# Exploring a minibinder against a Bacteroides amidase

The target is an N-acetylmuramoyl-L-alanine amidase from Bacteroides, or possibly one domain of it. The site considered here combines helices, strands and loops.

Target sequence: MRTVHLIVIHCSATKENETFTEIELEKSHRQRGLNGIGYHYYIRRDGNIKSTRPVRKPGAHARGHNLGSIAICYEGGLNQRGVPKDTRTEWQKHSMIVLIRALLTDFPMCHICGHRDLPQIPDDNSLIEPESWLRECPCFDAAREYGYLKKEVVSY

The binder is a 71-residue miniprotein.

Starting sequence: MTAEELVRRLEELGFTDPDEIRDMARILLVMLAEPEDPEEERLRRHIAPRFSAETADGEELTAGEALERIR

Structure prediction before any mutation:
């Protein structure tokens, strides 16, 4: 099993009033040259958690960080006009907490952060997303919001 | 209830994909635990967890529905 030390939060960069299914996500990633969805989990706006890539495999979501991380993506990230926004529904917020706690049971060494918190690898040919999006994704401060969950995993 | 017991119960309900079974079992363990922070407690009072997976017969069950059948 690869050593996983990081959980990285993404958003799909889609509008809060539109549907973007895991089928459409897969098509989008394949069009970018990936062999399937690059995230391990996709959380729909209704809170439904889809397992989209086996955890045992590296993701394809952030160059330089795929091997040591698990990627969780939520559906959304843009308002109705396409402007970056924390669009997480209450269902998505609940599902995210539950999923992170569940993963920390198996990977207790993980820290949690947002995509925008990762050091960017300078390489024009390797970017999966536009450079401006790297400053926004996942459109909320995931490290600040979820950092406390790591401290809750305590051995009895 | 242990993760192994949950896996066995999920197999009895008809789930067959090992990755989905493991994910569902992880989710159920958290759902069975007491909330440890106010935000999780608030959400549990108003919003049920919505993890779902499909059995071999094509029935889609949420974590909450699976838990009801296991109890």
């Amino acid at each position: 099993m690869r050593t996983v030390h990081l959980i990285v939060i993404h958003c799909s960069a889609t509008k809060e009033n539109e549907t973007f299914t895991e089928i459409e996500l897969e098509k989008s990633h394949r069009q970018r040259g990936l062999n399937g969805i690059g995230y391990h989990y996709y959380i729909r706006r209704d809170g439904n958690i889809k397992s989209t890539r086996p955890v045992r495999k590296p993701g394809a979501h952030a160059r330089g960080h795929n091997l040591g991380s698990i990627a969780i993506c939520y559906e959304g990230g843009l308002n109705q006009r396409g402007v970056p926004k924390d669009t997480r529904t209450e269902w998505q917020k609940h599902s995210m907490i539950v999923l992170i706690r569940a993963l920390l049971t198996d990977f207790p060494m993980c820290h949690i952060c947002g995509h925008r918190d990762l050091p960017q690898i300078p390489d024009d040919n390797s970017l999966i997303e536009p450079e401006s999006w790297l400053r926004e994704c996942p459109c909320f401060d995931a490290a600040r919001e979820y950092g406390y969950l790591k401290k809750e995993v305590v051995s009895y | 209830m242990t993760a192994e017991e949950l896996v066995r119960r999920l197999e009895e309900l008809g789930f067959t994909d090992p990755d989905e079974i493991r994910d569902m079992a992880r989710i159920l363990l958290v759902m069975l635990a007491e909330p440890e922070d106010p935000e999780e407690e608030r959400l549990r009072r108003h919003i049920a967890p919505r993890f779902s997976a499909e059995t071999a017969d094509g029935e889609e069950l949420t974590a909450g529905e699976a838990l009801e059948r296991i109890r």

Every structure and outcome below comes from computational prediction, and none has been measured.

## Design 1: Ala48Ile

The starting design has no reliable placement on the target, so Ala48, in the binder's third helix, has no contacts to describe. What does a larger, branched isoleucine do here?

Prediction: The mutation is tolerated but makes little difference. Placement remains uncertain, and the starting design is kept.

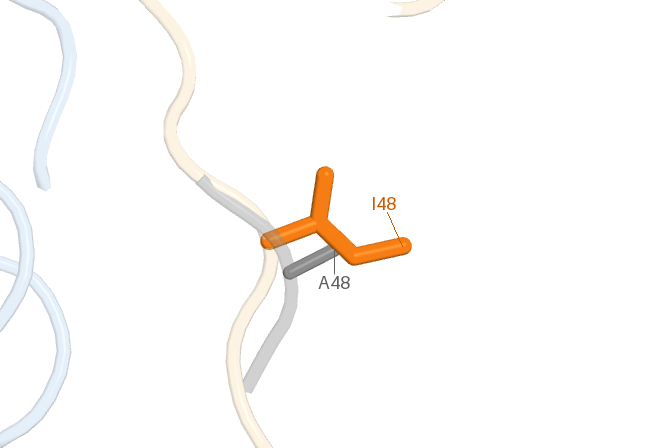
Ala48Ile is shown with the old side chain gray and the new one orange; target residues, otherwise blue, are too distant to appear. Only one of the repeated predictions is pictured each time, with dashes for its possible hydrogen bonds; only those that persist from model to model count as bonds in the text.

## Design 2: Phe51Thr

Phe51 sits in a binder loop, likewise without assignable contacts. Does trading its aromatic ring for a small, polar threonine matter?

Prediction: This design comes out about level with the start and is set aside. Thr51 makes no consistent contact with the target.

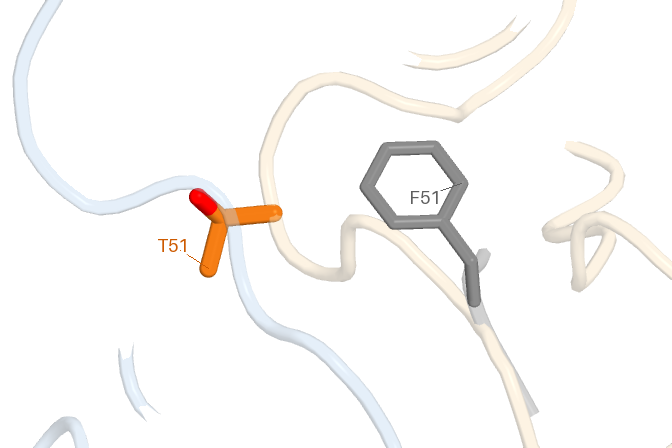
Phe51Thr is shown with the old binder laid onto the new pose and no target residue near enough to draw.

## Design 3: Val30Leu

Val30 lies in the second helix of the still unplaced binder. What follows from lengthening it to leucine?

Prediction: The mutation comes out far ahead, giving the best design so far. The binder now has a defined position, with Leu30 against the target's Val98, Arg101 and Ala102. Leucine plausibly suits the nonpolar surface formed by valine, alanine and the arginine's carbon stem.

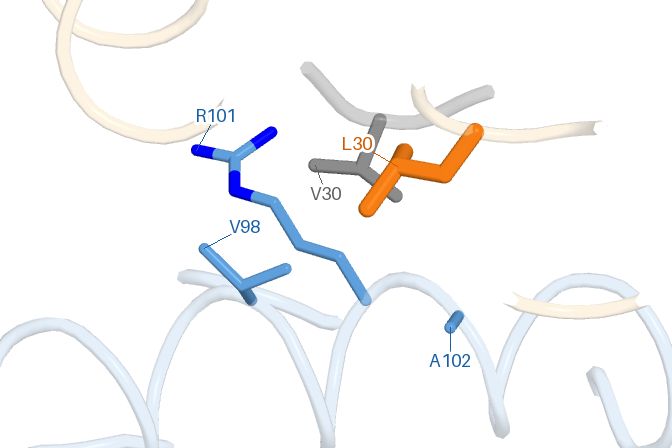
Val30Leu appears beside target residues Val98, Arg101 and Ala102.

## Design 4: Asp23His

In the binder's second helix, Asp23 rests against the target's Tyr41 and hydrogen-bonds to it and to Ser51. How does histidine fare in its place?

Prediction: Histidine is predicted to be very damaging, so Asp23 stays. The binder loses its reliable placement, perhaps because a bulky ring cannot reproduce the hydrogen bonds of a compact carboxylate.

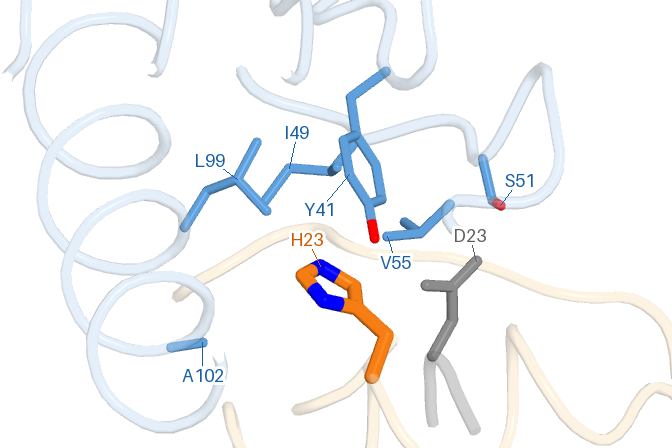
Asp23His is shown among target residues including Tyr41, Ile49 and Ser51.

## Design 5: Ile47Tyr

Ile47, in the binder's third helix, touches Ile49 on a target strand and Val98 on a target helix. What happens with tyrosine here?

Prediction: The design falls far behind and is dropped. No convincing arrangement of the complex emerges, suggesting that this nonpolar spot has little room for a long ring with a polar tip.

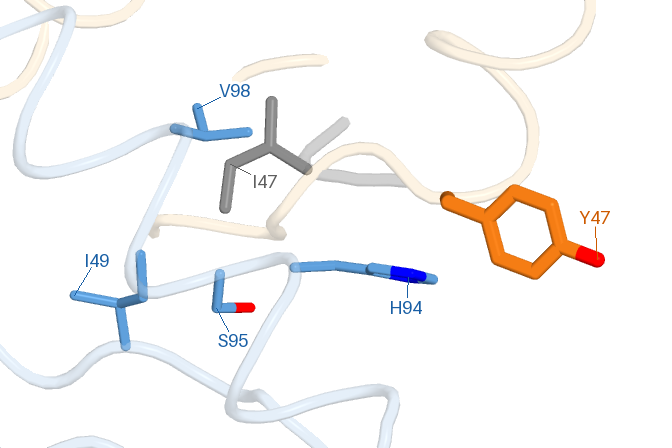
The Ile47Tyr variant is laid onto the earlier pose, near target residues Ile49, His94, Ser95 and Val98.

## Design 6: Arg26Ile

From the binder's second helix, Arg26 forms a salt bridge with the target's Asp106, hydrogen-bonds to its Tyr41 and lies along Ala102, Leu103 and Asp106. How does a purely nonpolar isoleucine compare?

Prediction: It comes out far behind, and Arg26 is retained. The binder's position becomes uncertain, probably because isoleucine has neither arginine's reach nor its charge.

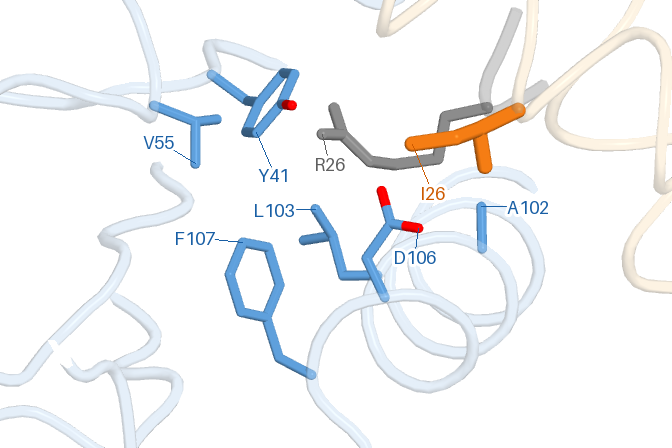
The Arg26Ile variant is laid onto the earlier pose, with target residues including Tyr41, Ala102 and Asp106.

## Design 7: Arg50His

The binder's loop residue Arg50 hydrogen-bonds to the backbone of target Asp46, touches target Gly47 and shares a backbone-to-backbone hydrogen bond with target Ile49. What does histidine change?

Prediction: The mutation is strongly damaging in the model and is discarded. The binder no longer docks convincingly. Histidine could in principle keep the backbone pairing, so the loss of arginine's long hydrogen-bonding side chain is the likelier cause.

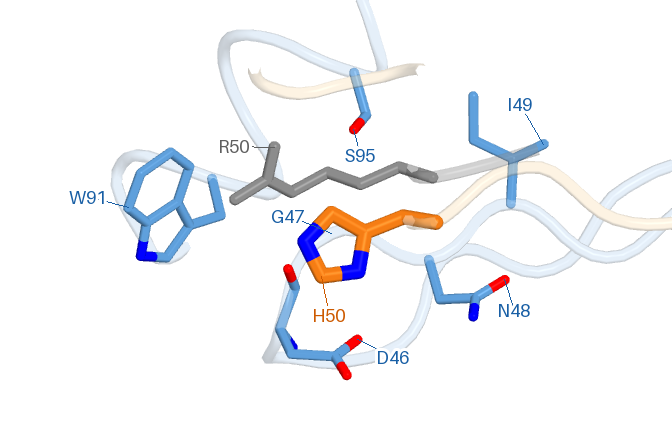
Arg50His appears with target residues including Asp46, Gly47, Asn48 and Ile49.

## Design 8: Arg26Tyr

Binder Arg26 still pairs with the target's Asp106 and contacts its Tyr41, Ala102 and Leu103. How does tyrosine, large and able to hydrogen-bond, perform there?

Prediction: Tyrosine lands far behind the best design so far, with no dependable placement. Both replacements tried here remove the positive charge, which points to the salt bridge as important. Arg26 stays.

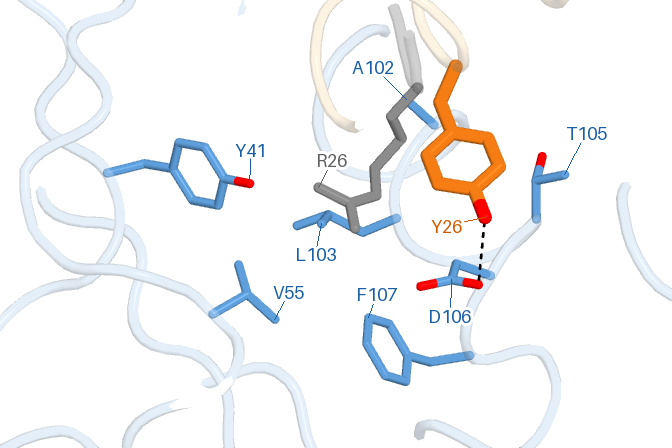
Arg26Tyr is shown near target residues including Tyr41, Leu103 and Asp106.

## Design 9: Asp23Ser

Binder Asp23 hydrogen-bonds to the target's Tyr41 and Ser51. What is the effect of serine, a smaller polar residue?

Prediction: Serine is predicted to be highly damaging and is not kept. It preserves the hydrogen bond to Tyr41 but not to Ser51, and binder Leu30 loses contact with target Val98. Together with the histidine result, this suggests that aspartate's shape and charge help set the helix in position.

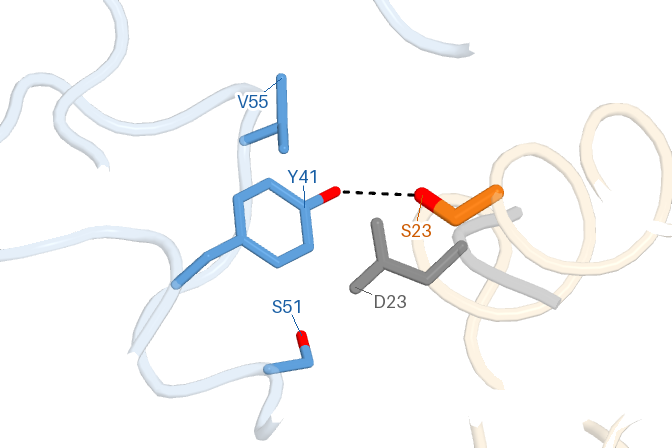
Asp23Ser appears beside target residues Tyr41, Ser51 and Val55.

## Design 10: Leu30Glu

Binder Leu30 sits against the target's Val98, Arg101 and Ala102. What does a negatively charged glutamate do next to that arginine?

Prediction: This design comes out far behind, so leucine remains. The complex is poorly defined, and the cost of putting a charge on a nonpolar patch may outweigh any attraction to Arg101.

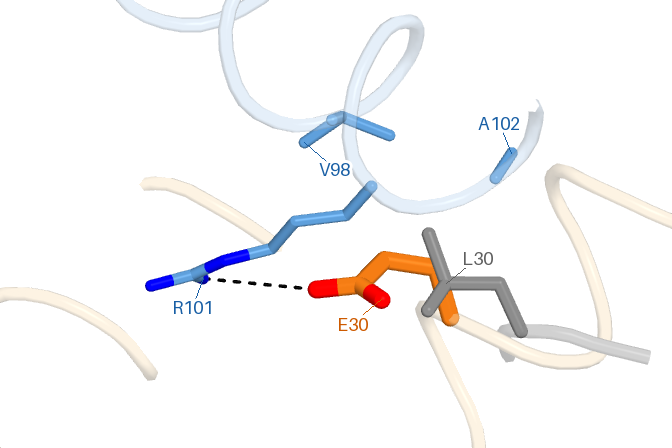
Leu30Glu is shown with target residues Val98, Arg101 and Ala102.

## Design 11: Glu40Asp

Glu40, in the binder's third helix, only grazes the target's Arg101. Does it matter if the same charge sits on a shorter side chain?

Prediction: Aspartate is predicted to be strongly advantageous, and it joins Leu30 in the best design so far. Asp40 forms a salt bridge with Arg101. The shorter, less flexible side chain probably holds its carboxylate where the arginine can meet it.

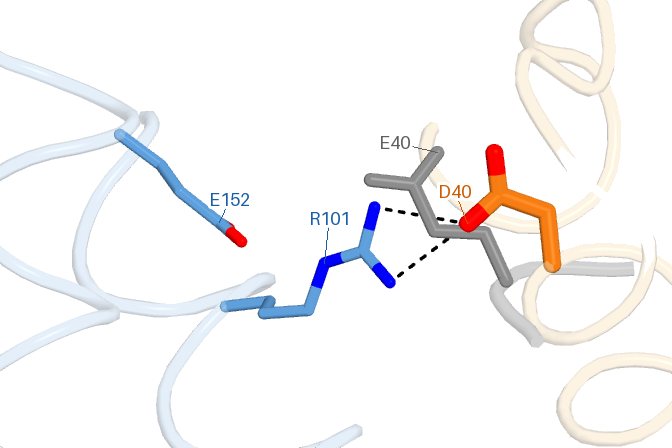
Glu40Asp appears with target residues Arg101 and Glu152.

## Design 12: His46Leu

His46, in the binder's third helix, leans on the target's Trp91 and His94. It also hydrogen-bonds to the target backbone at Trp91 and Ser95, and to the Ser95 side chain. How does leucine compare?

Prediction: Leucine trails far behind, and His46 is kept. The binder has no trustworthy placement, presumably because leucine offers nonpolar contact without the ring's hydrogen bonds.

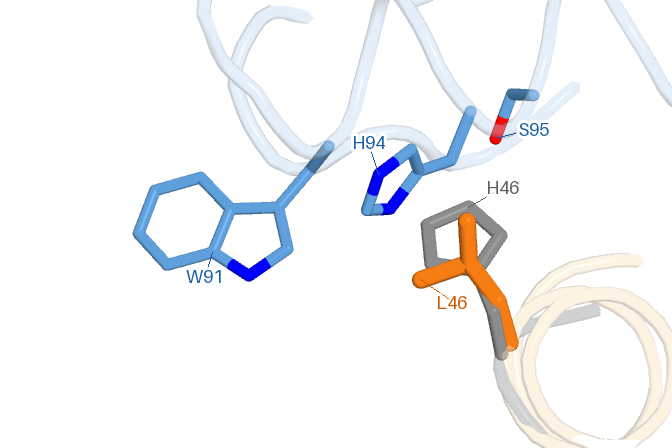
The His46Leu variant is laid onto the earlier pose, beside target residues Trp91, His94 and Ser95.

## Design 13: Leu30Glu with Asp40 present

Binder Leu30 still touches the target's Val98, Arg101 and Ala102. How does glutamate fare now that binder Asp40 engages that arginine?

Prediction: Again it is very damaging in the model and is dropped. Placement is uncertain, consistent with a patch that favors nonpolar side chains in either background.

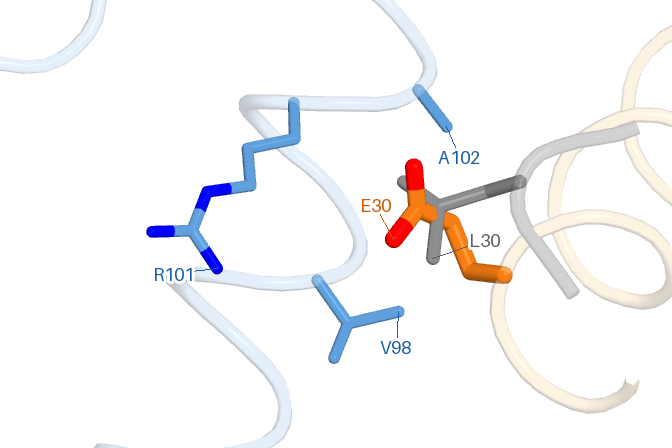
Leu30Glu is drawn beside target residues Val98, Arg101 and Ala102.

## Design 14: Glu36Asp

Glu36, in a binder loop, hydrogen-bonds to Tyr156 at the end of the target chain. What does shortening this acidic residue do?

Prediction: The mutation is predicted to be tolerated, with no clear gain, so Glu36 stays. Asp36 has no lasting target contact, which suggests that the hydrogen bond contributes little.

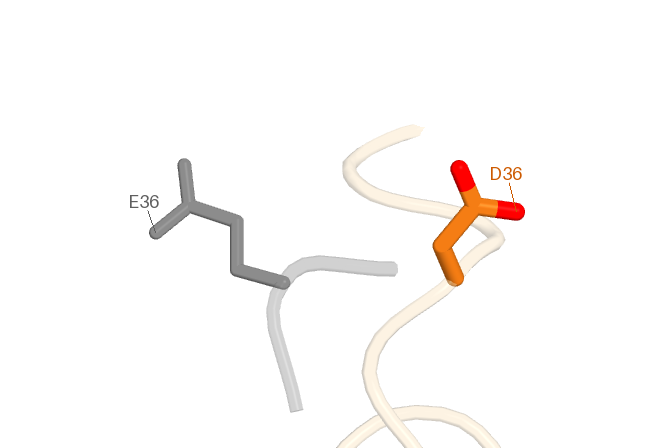
Glu36Asp is shown with the old binder laid onto the new pose and no target residue close enough to appear.

## Design 15: Leu30Val

Binder Leu30 covers the target's Val98, Arg101 and Ala102. With Asp40 in place, what happens on returning to the original valine?

Prediction: Valine comes out ahead, making this the best design so far. Val30 touches the same target residues, and binder Ile47 gains contact with target Ser95.

The order seen in Design 3 is thus reversed, and the contacts do not fully explain why. Perhaps leucine helps position a binder lacking the Asp40 salt bridge, while valine allows a closer fit once that bridge exists.

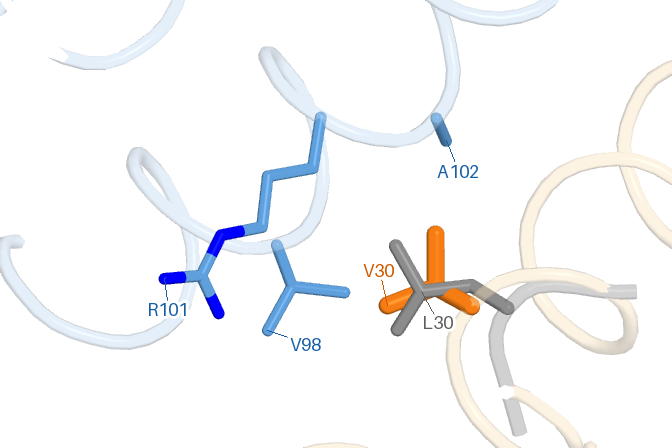
Leu30Val appears against target residues Val98, Arg101 and Ala102.

## Design 16: Asp19Trp

Asp19, in the binder's second helix, touches the target's Pro54 and Arg56 and forms a salt bridge with the latter. What does tryptophan's broad ring do here?

Prediction: The design comes out behind, and Asp19 is retained. Trp19 still touches both residues but loses the salt bridge, for which its extra surface apparently does not compensate.

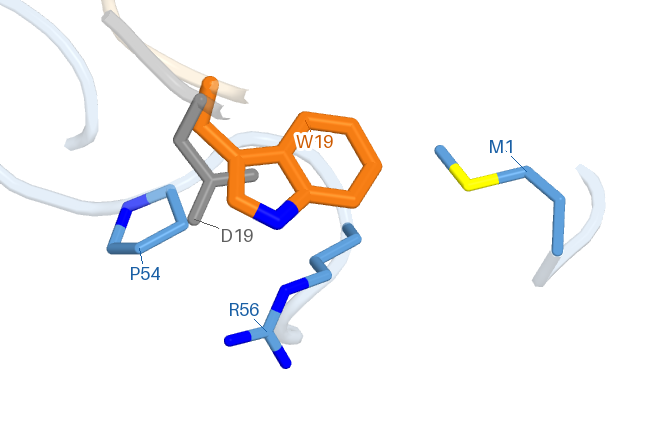
Asp19Trp is shown with target residues Met1, Pro54 and Arg56.

## The final design

Design 15 is the best overall, far ahead of the start and with a confidently predicted interface.

Final sequence: MTAEELVRRLEELGFTDPDEIRDMARILLVMLAEPEDPEDERLRRHIAPRFSAETADGEELTAGEALERIR

Because position 30 returns to valine, Glu40Asp is the only net mutation and accounts for the predicted gain over the start.

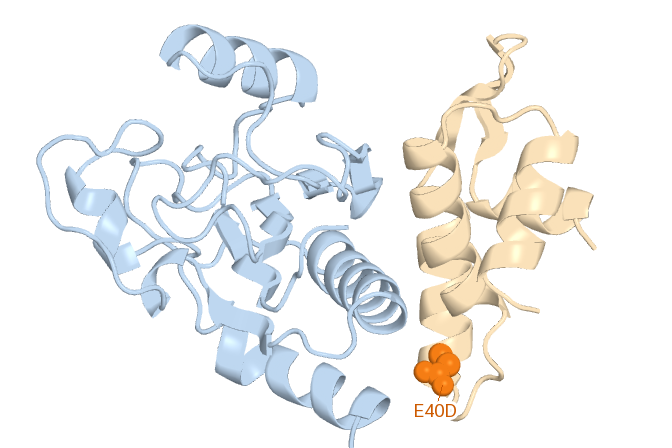
The final complex shows the target in pale blue and the binder in pale orange, with the Glu40Asp side chain as orange spheres.

## What this target wants from a binder

The predictions favor a nonpolar center with modest side chains. Binder Val30, Leu43 and Ile47 gather around target Val98, while binder Ile47 and Phe51 touch target Ile49. Position 30 takes valine or leucine, with the preference depending on position 40.

Around that center, they favor matched charges: binder Asp40 with target Arg101, binder Asp19 with target Arg56, and binder Arg22 and Arg26 with target Asp106. They also favor specific hydrogen bonds, from binder Asp23 to target Tyr41 and Ser51, from binder His46 to target Trp91 and Ser95, and from binder Arg50 to the target backbone. The roles of binder Arg22, Leu43 and Phe51 rest on modelled contacts alone, since none is varied in a well-placed design.

The predictions argue against glutamate at binder position 30, tyrosine at 47, and replacements that give up the charges or hydrogen bonds at 19, 23, 26, 46 and 50.